# Tuning a minibinder against Apolipo L3

The target is Apolipo L3 from Malacalcyonacea, a group of soft corals, and the sequence used here may be a single domain of the protein. Its binding site is mostly helical, with hydrophobic side chains among charged residues and neighboring loops.

Target sequence: MFTAWSPSQIYRLKIERELLDKYFPERVTWISPRHSTKVEVKFETNNNKSYALLINLPEDFPNSCPKLTIVSPKNLLQKNGQPLPENNSEFHTLGVKDGCISICHFYPLHWNAQDTLYEVFMKGRLWLEAYEGHLNSGQPISDYLPEQVDALVPLIDLLTLSVLANRS

The starting binder has 72 residues and meets the site with two helices: MSLEQQLEEVKRPMAINDRMMKQIIQYIRSLSKSNDESKKDFKKRLKGIFKEPEEQYKELKEIYKELKKLKQ

The predicted pose of the binder on its target:
Amino acid sequence: MFTAWSPSQIYRLKIERELLDKYFPERVTWISPRHSTKVEVKFETNNNKSYALLINLPEDFPNSCPKLTIVSPKNLLQKNGQPLPENNSEFHTLGVKDGCISICHFYPLHWNAQDTLYEVFMKGRLWLEAYEGHLNSGQPISDYLPEQVDALVPLIDLLTLSVLANRS
Amino acid sequence: MSLEQQLEEVKRPMAINDRMMKQIIQYIRSLSKSNDESKKDFKKRLKGIFKEPEEQYKELKEIYKELKKLKQ
Repeated sequence: MFTAWSPSQIYRLKIERELLDKYFPERVTWISPRHSTKVEVKFETNNNKSYALLINLPEDFPNSCPKLTIVSPKNLLQKNGQPLPENNSEFHTLGVKDGCISICHFYPLHWNAQDTLYEVFMKGRLWLEAYEGHLNSGQPISDYLPEQVDALVPLIDLLTLSVLANRS
Repeated sequence: MSLEQQLEEVKRPMAINDRMMKQIIQYIRSLSKSNDESKKDFKKRLKGIFKEPEEQYKELKEIYKELKKLKQ
């Protein structure tokens, strides 16, 4: 049974569209906007390689964690030439959906209804950069993106965050 | 649109970018304990990515300050 988005979901998705268009201008494609909605964003990594990531929205969005997949390229390999493991903690992969590898962006217990699709895509961007680190070094993705522990940093002012980020 | 609505439309993306900066910082801190060259290179990539939400947050913060002045 196809269930159209509720009025509150329509309002939330309007906000999501505005955020994605702001941060990924001209790179966002929405598929099936009334039900079974998917959104695709094209990315280029720092090594100038192109990828497309897709979010599949659950019917109860934003209450359940959306699924993030890599739809281009489809046949990702490890440095050793073997296929990327499809459900593996060292590579932050969570199975396959529609022939595409699903990747970790939030553990289901950490998904929050206030979290946004922008944040999901940006975590996907971090995964892509770590994947290219793996291609260079042979190290697993978890060496670059260790599992986030429950270490929420207290409110930190912008100056402090900039100093921490800019240190060599 | 009311001033209160305008404040909320700025506060929401500010919070989003603050969360993204904090998440990226956690990774940068974890990588700073290693002298491994590939991890140093990845840390440099993260520092570059951090600038995206940082720039957005700075712009939004200035807008927020101006709107707060108008509310008073």

All structures here are predicted, and every verdict on binding comes from a computed assessment of their interfaces, with nothing measured. Each step mutates the best design so far and is compared with it.

## 1. What does Q56F do?

Q56, on the binder's second helix, rests against target Y23. With phenylalanine there, the design is predicted to bind much more weakly, so the starting sequence stays.

The ring touches target K22 and Y23, but the binder shifts, and its R19 loses a salt bridge to target D115. A rigid aromatic group may not fit here without disturbing the rest of the interface.

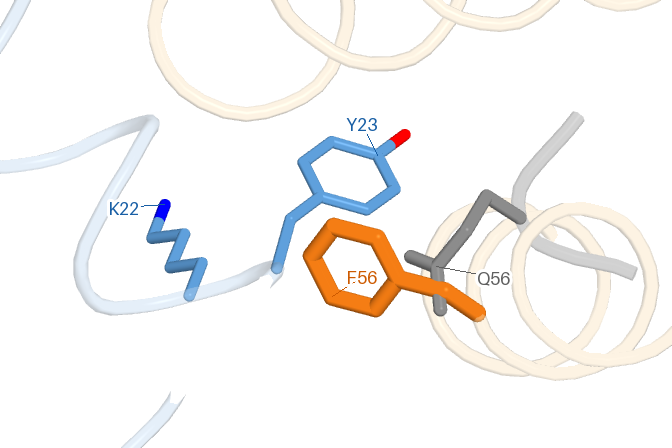
Q56F beside target K22 and Y23, with the old side chain in gray, the new one in orange and target residues in blue. These views use one predicted model apiece and draw its polar contacts as dashes; the text goes by what most predictions agree on, which may be fewer bonds.

## 2. How do M1K and Q23Y fare together?

The binder's M1 has no lasting contact with the target, while Q23, on the first helix, lies against target K123 and hydrogen bonds to it. The pair ranks higher, and both mutations are carried forward.

K1 also stays free. The new tyrosine gives up the hydrogen bond to K123 but packs against both K123 and L126. Binder I24 and L46 also reach target L126, while Y27 leaves it and a few other contacts lapse. Better burial of that leucine is a plausible reason, though neither mutation is tested alone.

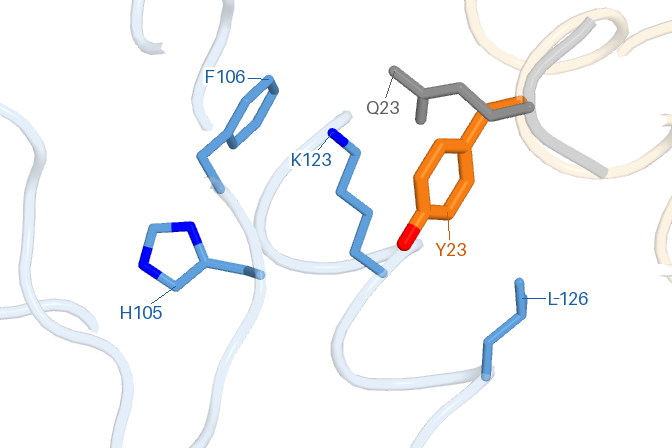
Q23Y with target H105, F106, K123 and L126.

## 3. What happens with R19Y?

R19, on the first helix, forms salt bridges with target D115 and E119 and a hydrogen bond to the backbone of Q114. Tyrosine brings a predicted loss, and arginine stays.

Y19 finds no steady partner, and the pose shifts. This acidic patch probably needs a positive charge, which a neutral ring cannot supply.

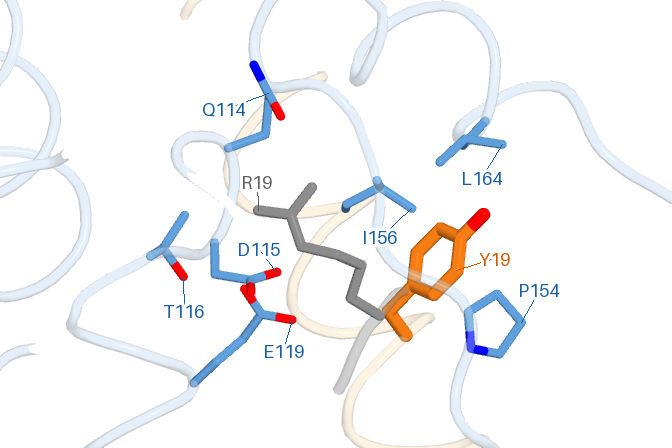
R19Y with target residues including Q114, D115 and E119.

## 4. What comes of pairing Y23L with F42L?

Binder Y23 lies against target K123 and L126, and F42, on the second helix, nestles among target E129, A130, Y144 and L145. The double mutant comes out far behind in the prediction and is dropped.

The binder docks differently, with L23 against target S162, V163 and N166, and L42 without a stable contact. Leucine is hydrophobic but may be too small to replace one or both rings. Their separate shares of the loss are unknown.

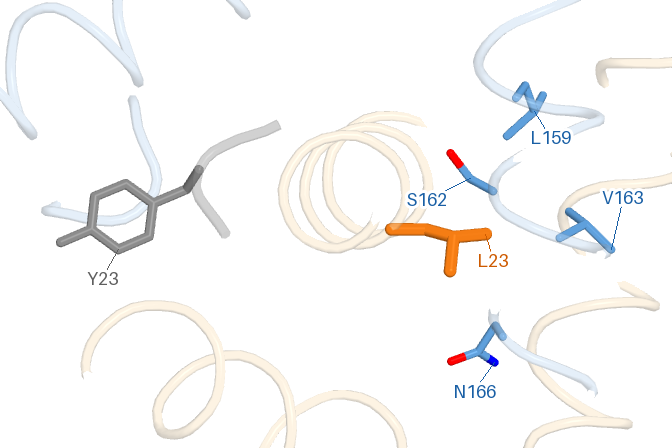
Y23L near target L159, S162, V163 and N166, with the earlier binder overlaid on this variant's pose.

## 5. How does I25W compare?

I25, on the first helix, touches a hydrophobic patch of target V153, L161, L164 and A165. Tryptophan leaves predicted binding about the same and is not adopted.

Despite its size, W25 makes no consistent contact, and binder K22 also leaves target L161. Binder D36 regains a hydrogen bond to target Q139. That may compensate, or the patch may contribute less than its chemistry suggests.

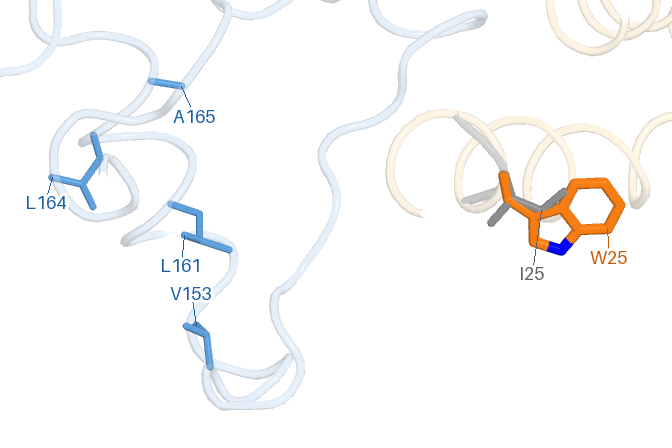
I25W with target V153, L161, L164 and A165.

## 6. What does the charge reversal K22E do?

Binder K22, on the first helix, lies along target V153, P154 and L161 and hydrogen bonds to the P154 backbone. The glutamate variant ranks about level, so lysine remains.

E22 has none of these contacts, and binder I25 loses target L161, L164 and A165 as well. As in the previous step, the prediction seems to depend little on packing from these two positions.

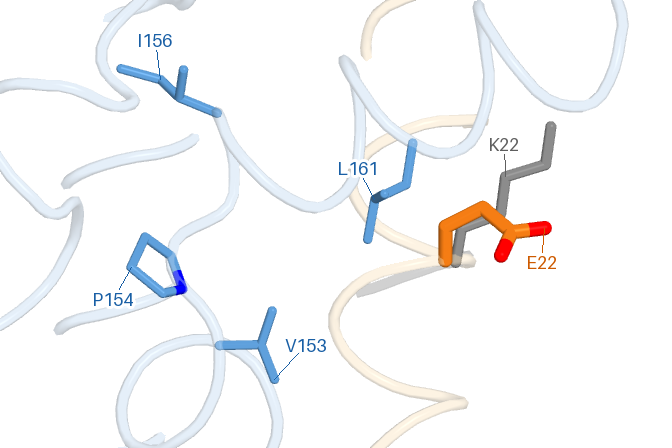
K22E with target V153, P154, I156 and L161.

## 7. Where does P13N land?

P13 sits in the first helix and only grazes target L19 and Y23. With asparagine, the design is predicted to bind more tightly and becomes the best design so far.

N13 hydrogen bonds to target Y23, which is also a partner of binder N17. The new bond may explain the gain, and removing proline, which lacks a backbone NH, may steady the helix. The gain comes even though binder E9 now approaches the like-charged target E18 and binder I24 leaves target L126.

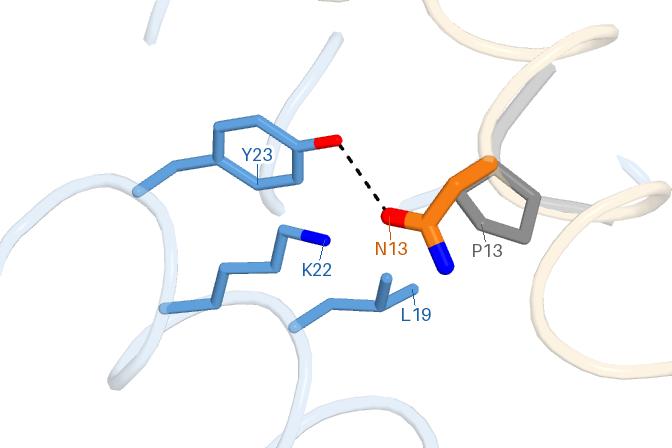
P13N with target L19, K22 and Y23.

## 8. What is the effect of R29V?

R29, on the first helix, forms a salt bridge with target D150. The prediction is essentially unchanged with valine, and the mutation is set aside.

V29 makes no lasting contact. The bridge may be worth little, as is common when water competes for both charges.

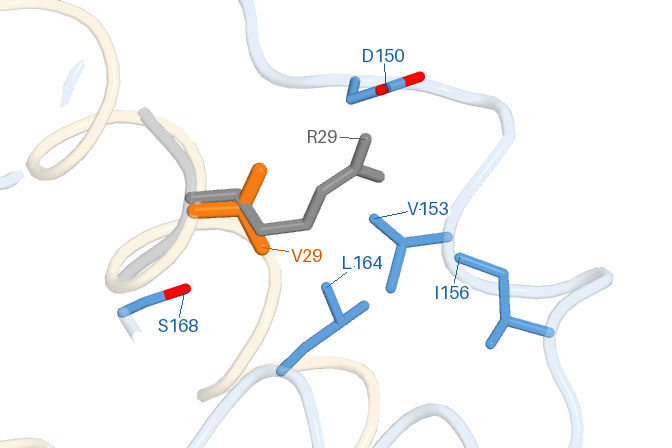
R29V with target D150, V153, I156, L164 and S168.

## 9. What if R29V comes with L60N?

This step replaces R29, the partner of target D150, along with L60, which brushes target K22 and Y23 from the second helix. The result is roughly a tie in the ranking, and neither mutation is kept.

The salt bridge disappears again, and N60 stays as marginal as the leucine. Position 60 apparently tolerates a polar side chain.

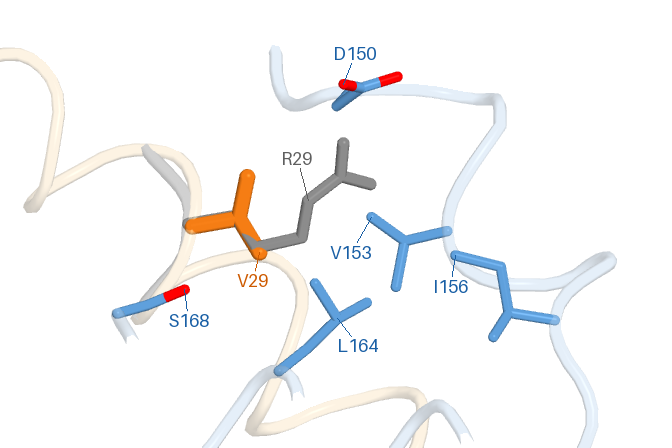
R29V in the double mutant, with target residues including D150 and V153.

## 10. How does L70E fare?

L70, near the end of the second helix, has no regular contact with the target. Predicted binding holds steady with glutamate, and leucine is retained.

E70 is likewise away from the interface, which probably explains the result. Binder Q26 loses its contact with target V153 at no evident cost.

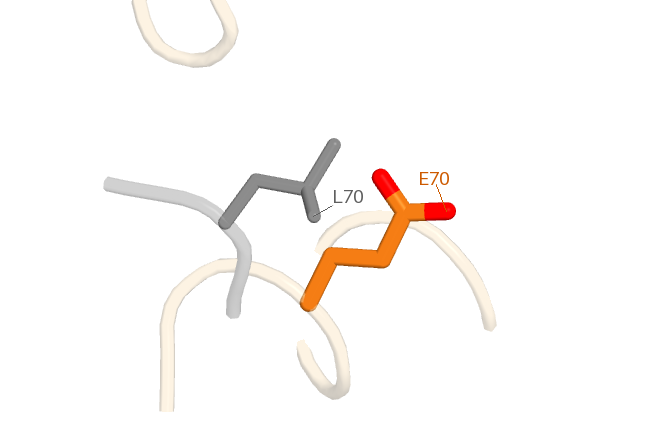
L70E, with no target residue close enough to draw.

## 11. What do M20V and Q26K do together?

Both positions are on the first helix, where M20 touches target Y118, E119 and M122, and Q26 touches target V149 and V153. The pair ranks about the same as the best design so far and is not carried forward.

V20 keeps Y118 and M122, while K26 keeps V149 and adds a salt bridge to target D150. Elsewhere, some packing is gained and hydrogen bonds to target Q139 and N47 are lost. These effects may cancel, or each may be small.

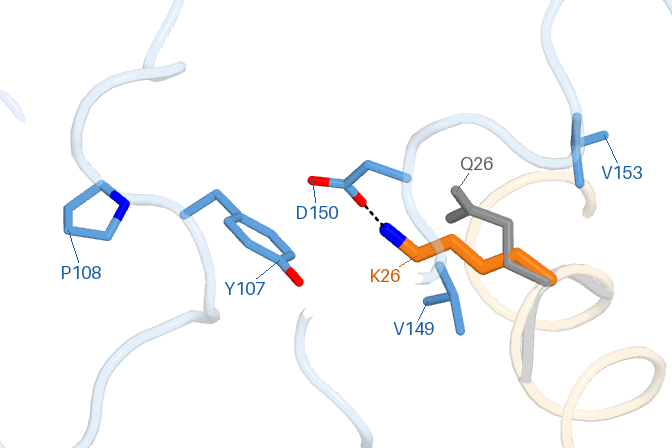
Q26K with target Y107, P108, V149, D150 and V153.

## 12. What follows from K47Q?

K47, on the second helix, makes only glancing contact with target A165, N166 and S168. Glutamine gives neither a predicted gain nor a loss, so lysine stays.

Q47 rests on A165 and hydrogen bonds to the backbones of target A165 and R167, and binder K43 also bonds to the R167 backbone. These bonds lie at the target chain's end, where flexibility may limit their value.

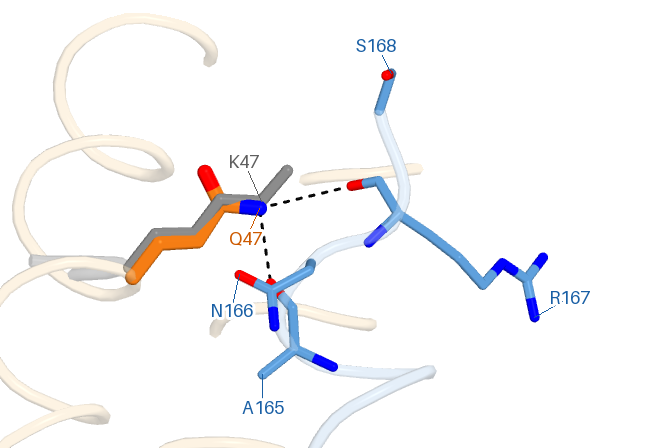
K47Q with target A165, N166, R167 and S168.

## 13. How does I49R turn out?

I49, on the second helix, sits against target R125 and L126. Arginine produces a large predicted loss and is discarded.

R49 hydrogen bonds to target N46 and the T45 backbone, but its charge lies close to target R125, and the binder shifts. Repulsion and the loss of hydrophobic packing likely outweigh the new bonds.

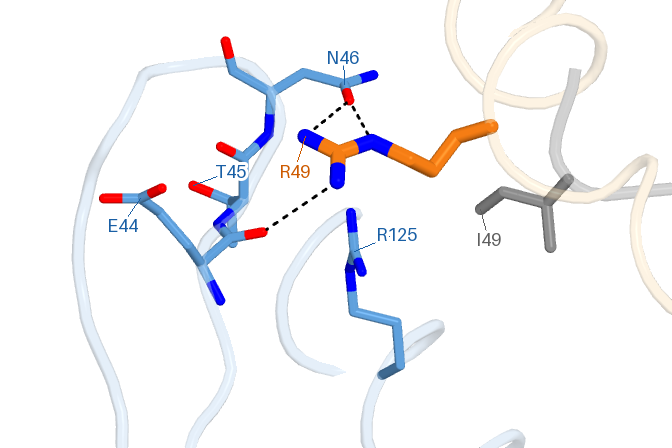
I49R near target E44, T45, N46 and R125, with the earlier binder overlaid on this variant's pose.

## 14. What does M20V do alone?

Binder M20, which contacts target Y118, E119 and M122, now changes without Q26K. The variant comes out about even in the prediction, and methionine remains.

V20 still reaches Y118 and M122, while binder R19 picks up packing against target E119. A smaller hydrophobic residue seems sufficient here. Comparison with step 11 also suggests that Q26K adds little, despite its salt bridge.

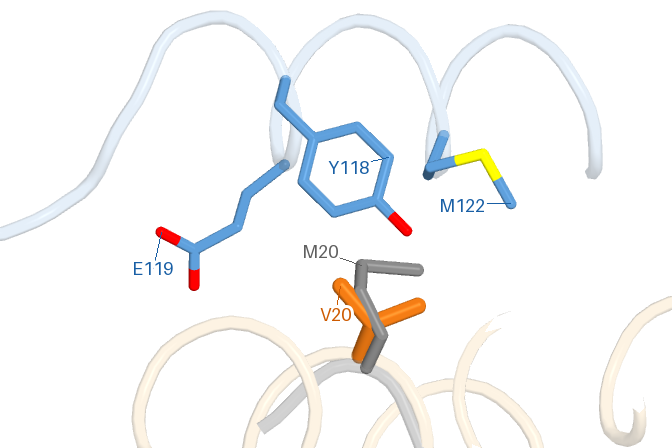
M20V with target Y118, E119 and M122.

## 15. What about Y27V with E52L?

Y27, on the first helix, covers target L145, P146 and V149, and E52, on the second, forms a salt bridge with target R125. This design is predicted to bind more weakly, so both original residues stay.

V27 reaches only L145, L52 has no steady partner, and binder S38 loses its hydrogen bond to target Q139. Reduced packing, the missing charge pair or both could be responsible.

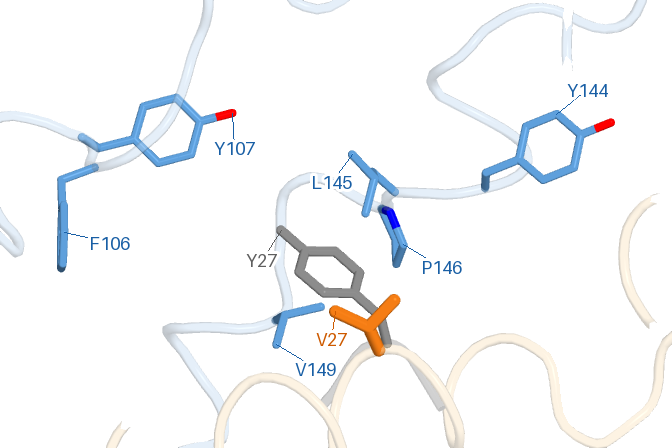
Y27V with target residues including Y144, L145, P146 and V149.

## 16. How does S32A rank?

S32, on the first helix, has no persistent contact with the target. Alanine makes no clear difference to predicted binding and is not kept.

A32 touches target S168, while the hydrogen bond from binder S38 to target Q139 lapses. A methyl group against the target's last residue probably offers little.

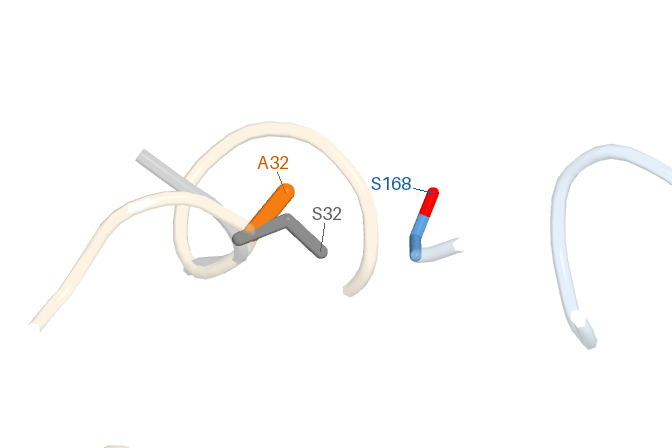
S32A beside target S168.

## What does this target want from a binder?

The best design overall comes from step 7 and carries M1K, P13N and Q23Y. It ranks far higher than the start, and its interface is predicted with confidence.

Final sequence: KSLEQQLEEVKRNMAINDRMMKYIIQYIRSLSKSNDESKKDFKKRLKGIFKEPEEQYKELKEIYKELKKLKQ

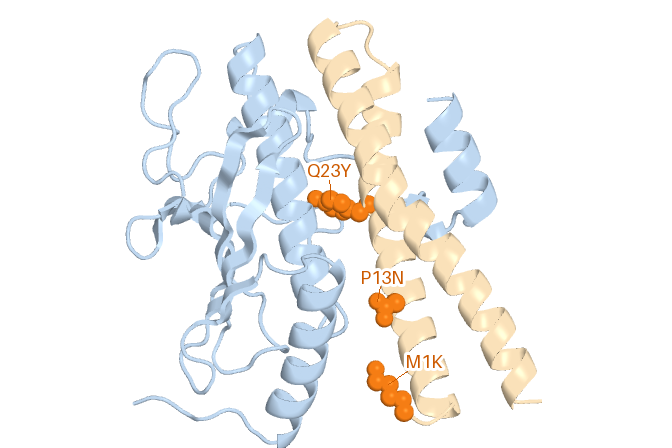
The final complex, with the target in pale blue, the binder in pale orange and side chains that differ from the start as orange spheres.

The predictions favor hydrophobic cover around target L126, supplied by binder Y23, L46 and I49. In the final model, binder Y23 also touches target F106, Y107 and K123 and hydrogen bonds to the F106 backbone. Designs with aromatic rings at binder positions 23, 27 and 42 come out ahead, the latter two meeting the target loop around L145, although all the evidence for these rings comes from paired mutations.

Among polar contacts, the predictions favor arginine at binder position 19, facing target D115 and E119, and asparagine over proline at 13, facing target Y23. Binder E52 complements target R125 and is sensible to keep, though its own contribution is not isolated. At binder position 20, either methionine or valine serves.

The changes to avoid, as modelled, are arginine at binder position 49 beside target R125, phenylalanine at 56 and tyrosine in place of R19. The substitutions tried at binder positions 22, 25, 26, 29, 32, 47, 60 and 70 hardly move the ranking, even when they make or break salt bridges and hydrogen bonds. Against this target, a contact's predicted value appears to depend heavily on where it sits.